Student: The target is a SnoaL-like domain-containing protein from Streptomyces.

Target sequence: MNTDPRRPGALTRQAVDELIDRALAALAPWNEPDALLRLLSRRGLVVHLPHRDLRGPGAVRAWAHEFVRTRELRCRPIGAPEITLTSPLHAGVLLDVGWAVTPRGGRAPEAERHARVELSLVLDGDRPVIRTCAVHPVTKPRAVEDAAPGAGEKPTTHTSL

Starting binder: MTKRQKAIEAEMDQTLKNYAEIMAKKLKRYAKTYSKVYADQDFKNTLQDLKDIKKYKEKLIAQ

This is the structural model for those sequences.
Amino acid sequence: MNTDPRRPGALTRQAVDELIDRALAALAPWNEPDALLRLLSRRGLVVHLPHRDLRGPGAVRAWAHEFVRTRELRCRPIGAPEITLTSPLHAGVLLDVGWAVTPRGGRAPEAERHARVELSLVLDGDRPVIRTCAVHPVTKPRAVEDAAPGAGEKPTTHTSL
Amino acid sequence: MTKRQKAIEAEMDQTLKNYAEIMAKKLKRYAKTYSKVYADQDFKNTLQDLKDIKKYKEKLIAQ
């Protein structure tokens, strides 16, 4: 715990760790939109997902409600987060996660995928919040390109822009 | 200027230098990694961060 009295109201590594833990707990599994939404900044909020961007609390909230209504996300960390306190008020976080989606309706979970997540955190008054989040899928090399040619196989890629 | 004020000024000067490096790295990544929507907002956020850091320094010194 950082209790340096010369830095009152500063974001600490412990506070960042606790926010990350709360976010991961909200996503293991994610069954209630507000569990994640209450951790997000009201200002400057933007989320970059593999196939769309969500700008502002309204867009993120709408997406979260629709996502949870139709799916269950389970997210787990891979390794430890890399935390950088970039100022007394700001932090950057790099985290690798495995994530898996189960469509509602009793179907089997989709295969777990690996993503690299970049977060920026800001201290809003005394409350640490997530302000930006960029999710980058980690694509494995395509084994089909090295497979026997002419077998009727066509490459399938998970790469997205 | 007191020892305390000198220490605060030095720390905040270093923080602002670190933020310049962060911005340079972000500009490179905006061209390659992020969508335009994300990059635009993240850049605006970074400019606001510089303003907030300066205000925080002023509060510490005025204390």
């Amino acid at each position: 715990m950082n209790t340096d009295p010369r830095r009152p109201g500063a974001l600490t590594r412990q506070a960042v760790d606790e926010l990350i833990d709360r976010a991961l707990a909200a996503l293991a599994p994610w069954n209630e939109p507000d569990a994640l939404l209450r951790l997000l900044s009201r200002r400057g909020l933007v989320v970059h997902l593999p196939h769309r961007d969500l700008r502002g609390p309204g867009a993120v909230r709408a997406w979260a409600h629709e996502f949870v209504r139709t799916r269950e996300l389970r997210c787990r960390p891979i390794g430890a987060p890399e935390i950088t306190l970039t100022s007394p008020l700001h932090a950057g976080v790099l985290l690798d996660v495995g994530w898996a989606v189960t469509p509602r309706g009793g179907r089997a979970p989709e295969a777990e995928r690996h993503a690299r997540v970049e977060l920026s955190l800001v201290l809003d008054g005394d409350r640490p919040v997530i302000r930006t989040c960029a999710v980058h899928p980690v694509t494995k090399p395509r084994a089909v390109e090295d497979a026997a040619p002419g077998a009727g196989e066509k490459p399938t890629t998970h790469t997205s822009l | 200027m007191t020892k305390r004020q000198k220490a605060i000024e030095a720390e905040m000067d270093q923080t602002l230098k670190n933020y310049a490096e962060i911005m340079a790295k972000k500009l490179k990544r905006y061209a390659k990694t992020y969508s335009k929507v994300y990059a635009d907002q993240d850049f605006k956020n970074t400019l606001q961060d510089l303003k907030d850091i300066k205000k925080y320094k002023e509060k510490l010194i005025a204390q």

Tutor: Every structure and every effect on binding here comes from computational prediction, with no laboratory test behind it.

Student: The first step is K44A. Binder K44, in helix 2, sits near the target's R55, which is also positive. Is the variant predicted to be affinity-enhancing, affinity-reducing or neutral?

Tutor: Neutral, so the starting design remains the baseline. A44 has no steady target contact. The binder's Y19 gains a hydrogen bond to target H90, while its D40 loses a salt bridge to R55. Any relief from repulsion may be offset by that loss.

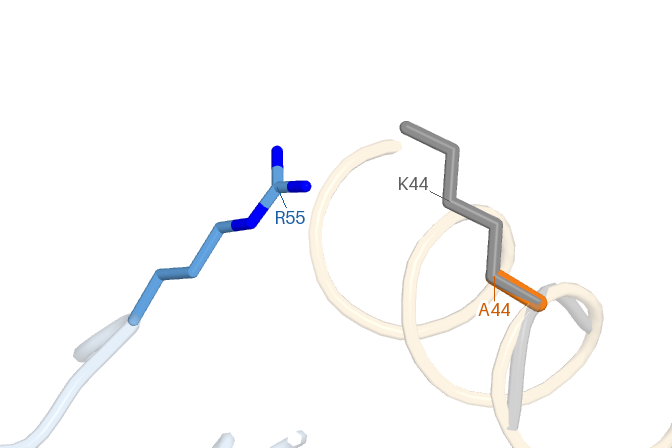
K44A near target R55, with the old side chain gray, the new one orange and target residues blue. Here and below, any dashes link polar atoms that lie close in one sampled model; a bond that most other predictions lack is treated as absent in the text.

Student: Binder V37 rests against target D53 and R55. Will V37T let the modelled binder engage more strongly?

Tutor: No, about as strongly, and the baseline stays. Threonine has much the same shape as valine and keeps the same partners, so its hydroxyl seems to add little.

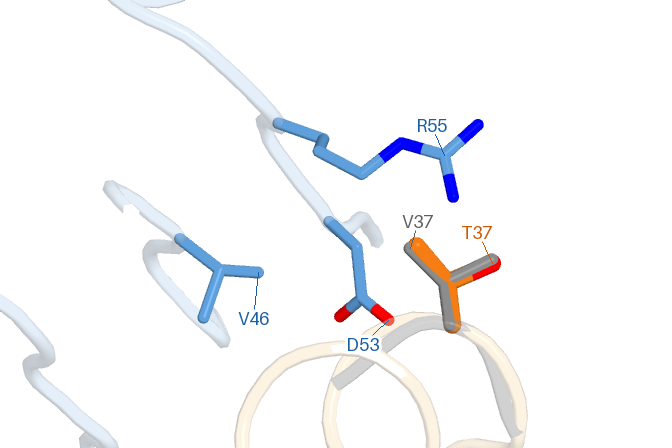
V37T with target V46, D53 and R55.

Student: Binder D52 only grazes target L89. Any predicted binding benefit from D52S?

Tutor: No benefit, no harm, so we keep aspartate. Serine just brushes target L89 and H90, which suggests a peripheral position.

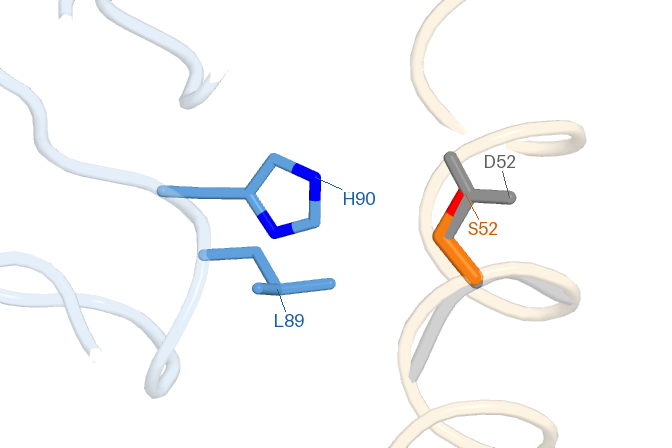
D52S with target L89 and H90.

Student: Binder N45, in helix 2, hydrogen-bonds to the backbone of target G44 and lies against G44 and R131. How would you classify N45P?

Tutor: Strongly affinity-reducing in the prediction, and it is discarded. The variant has no reliable bound arrangement, so I can't describe new contacts. Proline cannot make asparagine's side-chain hydrogen bond and tends to disrupt helices; either could be responsible.

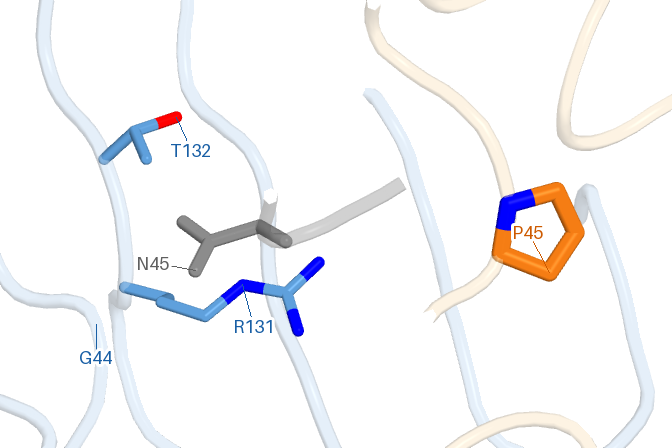
N45P laid onto the earlier design's pose, with target G44, R131 and T132.

Student: Binder Y38 lies against target V46, H48, T132 and A134 and hydrogen-bonds to T132. Is Y38H expected to engage more strongly?

Tutor: Yes, more strongly, and it becomes the baseline. H38 instead touches and hydrogen-bonds to target D53. Binder Y19 now meets target H90, Y30 meets H48, and K26 hydrogen-bonds to S120. Binder I22 loses its contact with T86, and Y34 and S35 lose hydrogen bonds to E118 and D53. The smaller polar ring may let the helices settle differently against the target's strands, but no single contact clearly accounts for the gain.

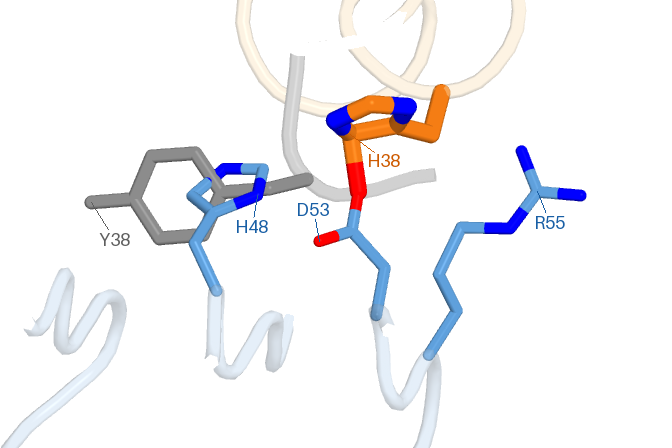
Y38H with target H48, D53 and R55, the old binder laid onto the new pose.

Student: Binder E11, in helix 1, forms a salt bridge with target R7. Any computed benefit from E11Q?

Tutor: None. It's a large liability, so E11 stays. Q11 has no lasting target contact, although binder I22, Y56 and Q63 pick up contacts with target T86, P8 and the R6 backbone. The missing salt bridge is an obvious suspect, but one substitution cannot establish the cause.

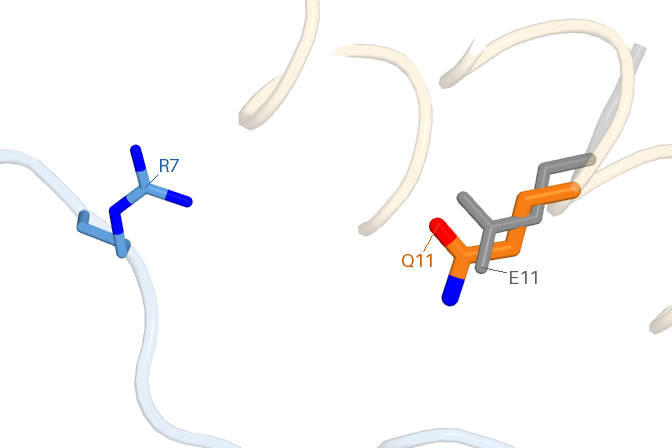
E11Q with target R7.

Student: Binder D49 touches and hydrogen-bonds to target H90 and forms a salt bridge with R131. Which predicted class does D49F fall into?

Tutor: Affinity-reducing, and it is dropped. F49 rests against target S87 and H90 without either polar link, and the binder shifts. Despite some new contacts along helix 1, binder M12 and Y19 come away from target P88 and T86. A bulky, nonpolar ring probably suits this spot less well than a compact acid.

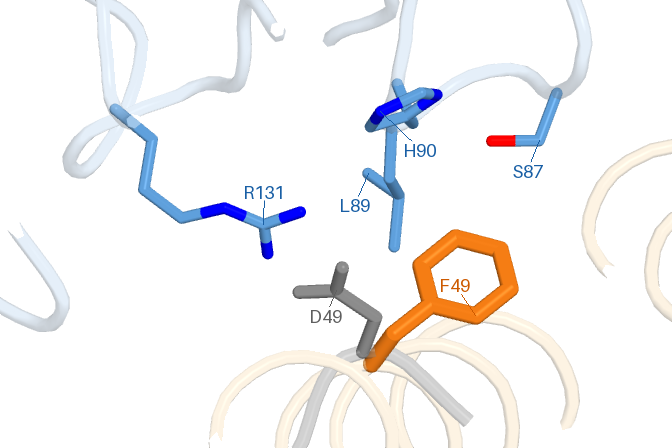
D49F with target S87, L89, H90 and R131.

Student: Binder D42, in helix 2, hydrogen-bonds to target H48 in this baseline. Will D42N give stronger predicted engagement?

Tutor: Yes, stronger, making Y38H+D42N the baseline. N42 itself only skims target V46 and T132. Binder H38 moves from D53 to V46, S35 regains its hydrogen bond to D53, and V37 meets R55, while the K26 and Y30 contacts with S120 and H48 go. Removing a charge beside the target's hydrophobic V46 may help this region settle, though the effect looks indirect.

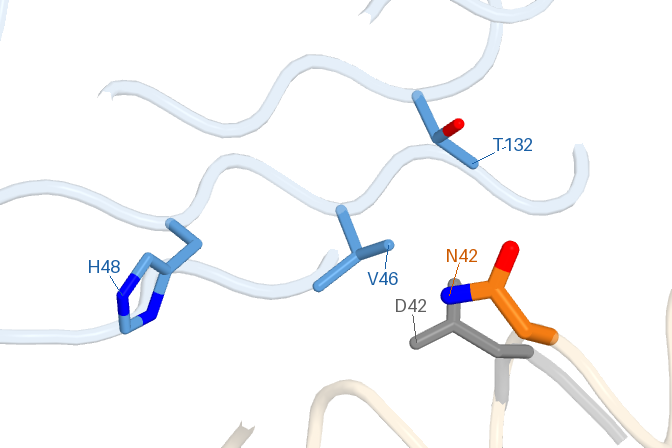
D42N with target V46, H48 and T132.

Student: Binder E11 still pairs with target R7. Any predicted benefit from E11A?

Tutor: No benefit, no harm, and the baseline holds. Alanine has no steady target contact, while binder K26 gains a salt bridge to E118 and Y56 leans on P8. So the R7 bridge is dispensable here, and its loss alone is a poor explanation for E11Q, which arose on a different baseline.

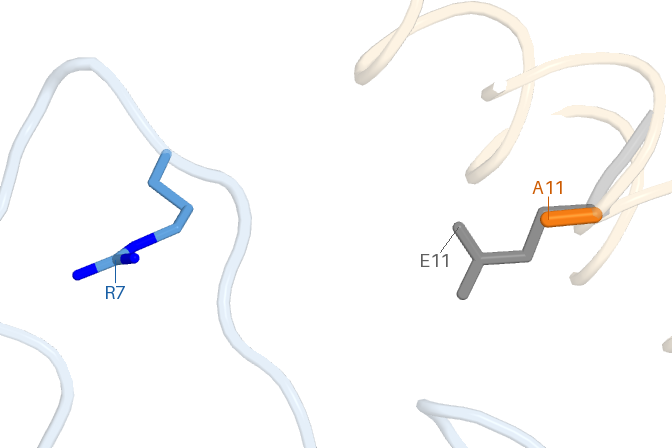
E11A with target R7.

Student: Binder V37 now sits against target R55. How does the prediction classify V37E?

Tutor: Neutral, so valine stays. Glutamate keeps that contact and adds a salt bridge to R55. Pairing charges can cost about as much in lost hydration as it returns, which may be why it does no better.

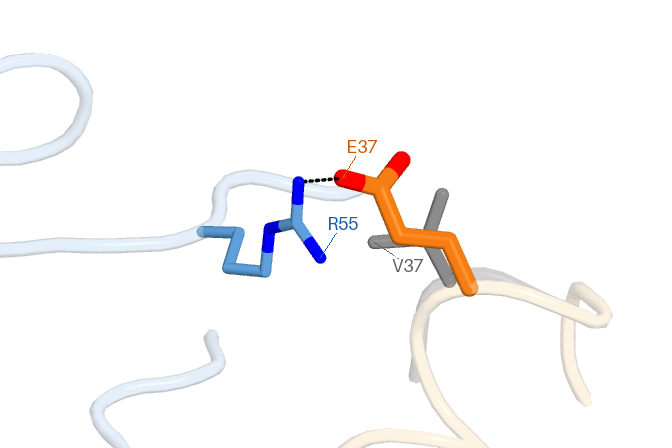
V37E with target R55.

Student: E11R reverses the charge of the binder residue paired with target R7. Will the modelled binder engage more strongly?

Tutor: No, about as strongly, and we keep E11. R11 finds no steady partner and may simply point away from R7. With both alanine and arginine tolerated, the contacts leave the glutamine result unexplained.

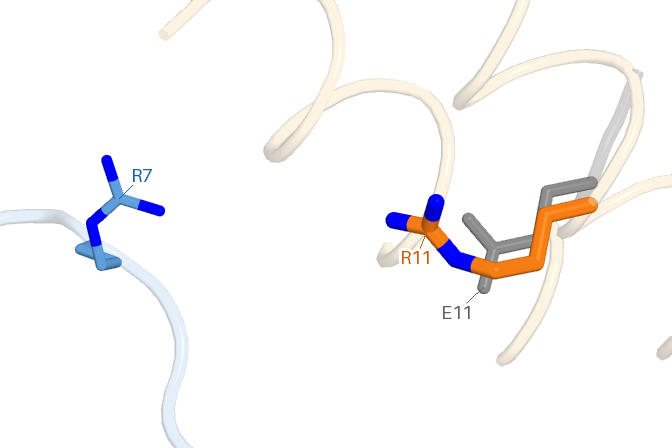
E11R with target R7.

Student: Binder Y19, in helix 1, lies against target T86 and H90. Any expected binding benefit from Y19E?

Tutor: None. It's a major liability and is not kept. Glutamate makes only glancing contact with T86 and none with H90. The broad ring probably covers this surface in a way that a narrower, charged side chain cannot.

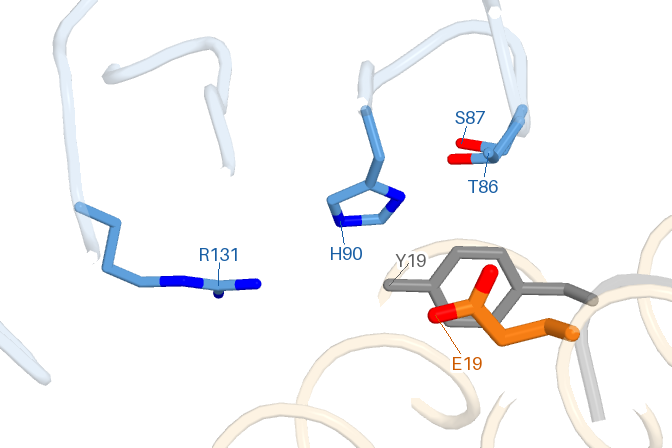
Y19E with target T86, S87, H90 and R131.

Student: Binder M12 nestles against P88, in a target loop. Is M12K predicted to enhance affinity, reduce it or leave it alone?

Tutor: To reduce it sharply, so methionine stays. K12 holds no steady contact, and binder Y56 loses its hydrogen bond to the target's P8 backbone. A new salt bridge from binder K26 to E118 doesn't compensate. The nonpolar proline ring likely favors a hydrophobic neighbor over a charged one.

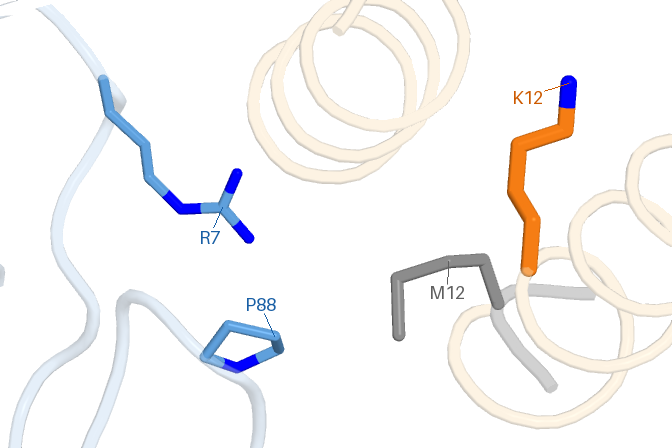
M12K with target R7 and P88.

Student: Binder Y56, late in helix 2, makes that hydrogen bond to P8 and also contacts target P88 and L89. Is Y56L expected to engage more strongly?

Tutor: No, about as strongly, leaving the baseline unchanged. Leucine gives up the hydrogen bond but still meets P88 and L89, so nonpolar contact appears sufficient.

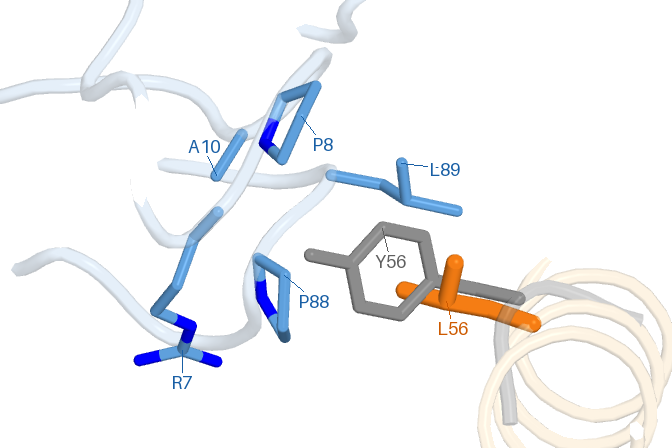
Y56L with target R7, P8, A10, P88 and L89.

Student: Binder R29 forms a salt bridge with target E118. Any computed benefit from R29K?

Tutor: No benefit, no harm, and arginine stays. Lysine preserves the bridge, so either positive side chain seems to serve.

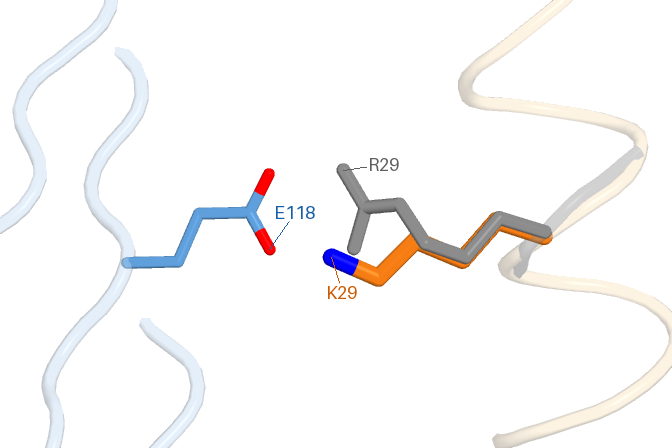
R29K with target E118.

Student: Back to binder Y56, with its contacts to target P8, P88 and L89. What is the predicted class for Y56I?

Tutor: Neutral, so tyrosine remains. Isoleucine keeps only L89. Among other small rearrangements, binder M12 loses contact with P88 and V37 switches from R55 to D53. Position 56 seems to accept several hydrophobic shapes. Since M12 can leave P88 here without a penalty, the harm from M12K may owe more to the added charge than to that lost contact.

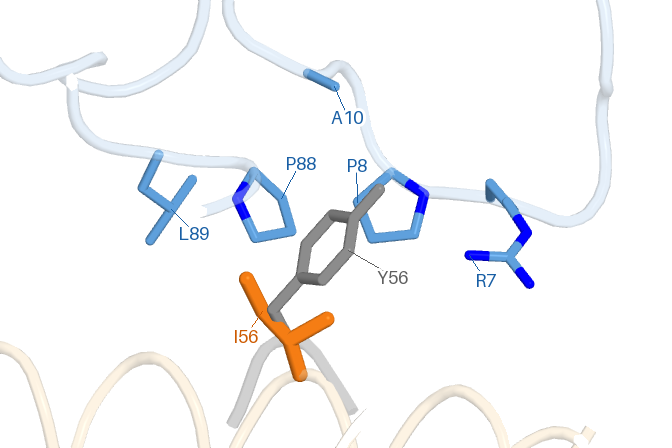
Y56I with target R7, P8, A10, P88 and L89.

Student: Binder T33, at the end of helix 1, lightly brushes target H136. Will T33A strengthen predicted engagement?

Tutor: No, it stays about the same, as does the baseline. Alanine makes no steady target contact, so that light touch probably contributes little.

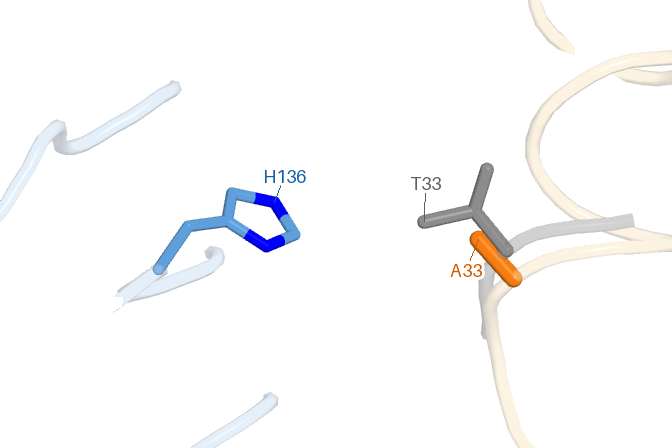
T33A with target H136.

Student: Which design comes out best overall?

Tutor: Y38H+D42N, which is predicted to bind far better than the start and has a confidently modelled interface.

Final binder: MTKRQKAIEAEMDQTLKNYAEIMAKKLKRYAKTYSKVHADQNFKNTLQDLKDIKKYKEKLIAQ

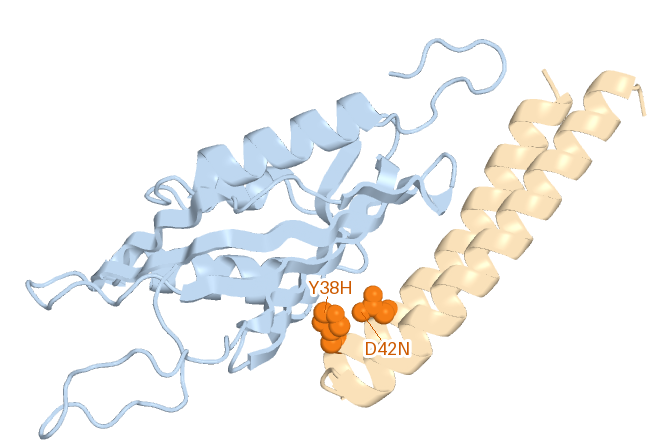
The whole final complex, with the target pale blue, the binder pale orange and the side chains that differ from the start as orange spheres.

Student: So what does this target want from a binder?

Tutor: The predictions favor nonpolar cover for the target's T86 to H90 stretch: methionine at binder position 12 beside P88, and tyrosine at 19 against T86 and H90. At 56, next to target L89, tyrosine, leucine and isoleucine all serve.

Along helix 2, they favor polar side chains: N45 bonding to the target's G44 backbone, and D49 linking to H90 and R131. Near target V46 and H48, histidine is preferred over tyrosine at 38 and, with that histidine present, asparagine over aspartate at 42. Arginine or lysine at 29 pairs with target E118. Binder Y30 and Y34 also hydrogen-bond to E118 in the final model, though no mutation probes their importance.

Binder positions 33, 37, 44 and 52 tolerate the substitutions tried, and improving the charge match with target R55 brings no predicted gain. Position 11 accepts alanine or arginine, although glutamine fares badly on the earlier baseline. Above all, the predictions argue against lysine at 12, glutamate at 19, proline at 45 and a bulky nonpolar ring at 49.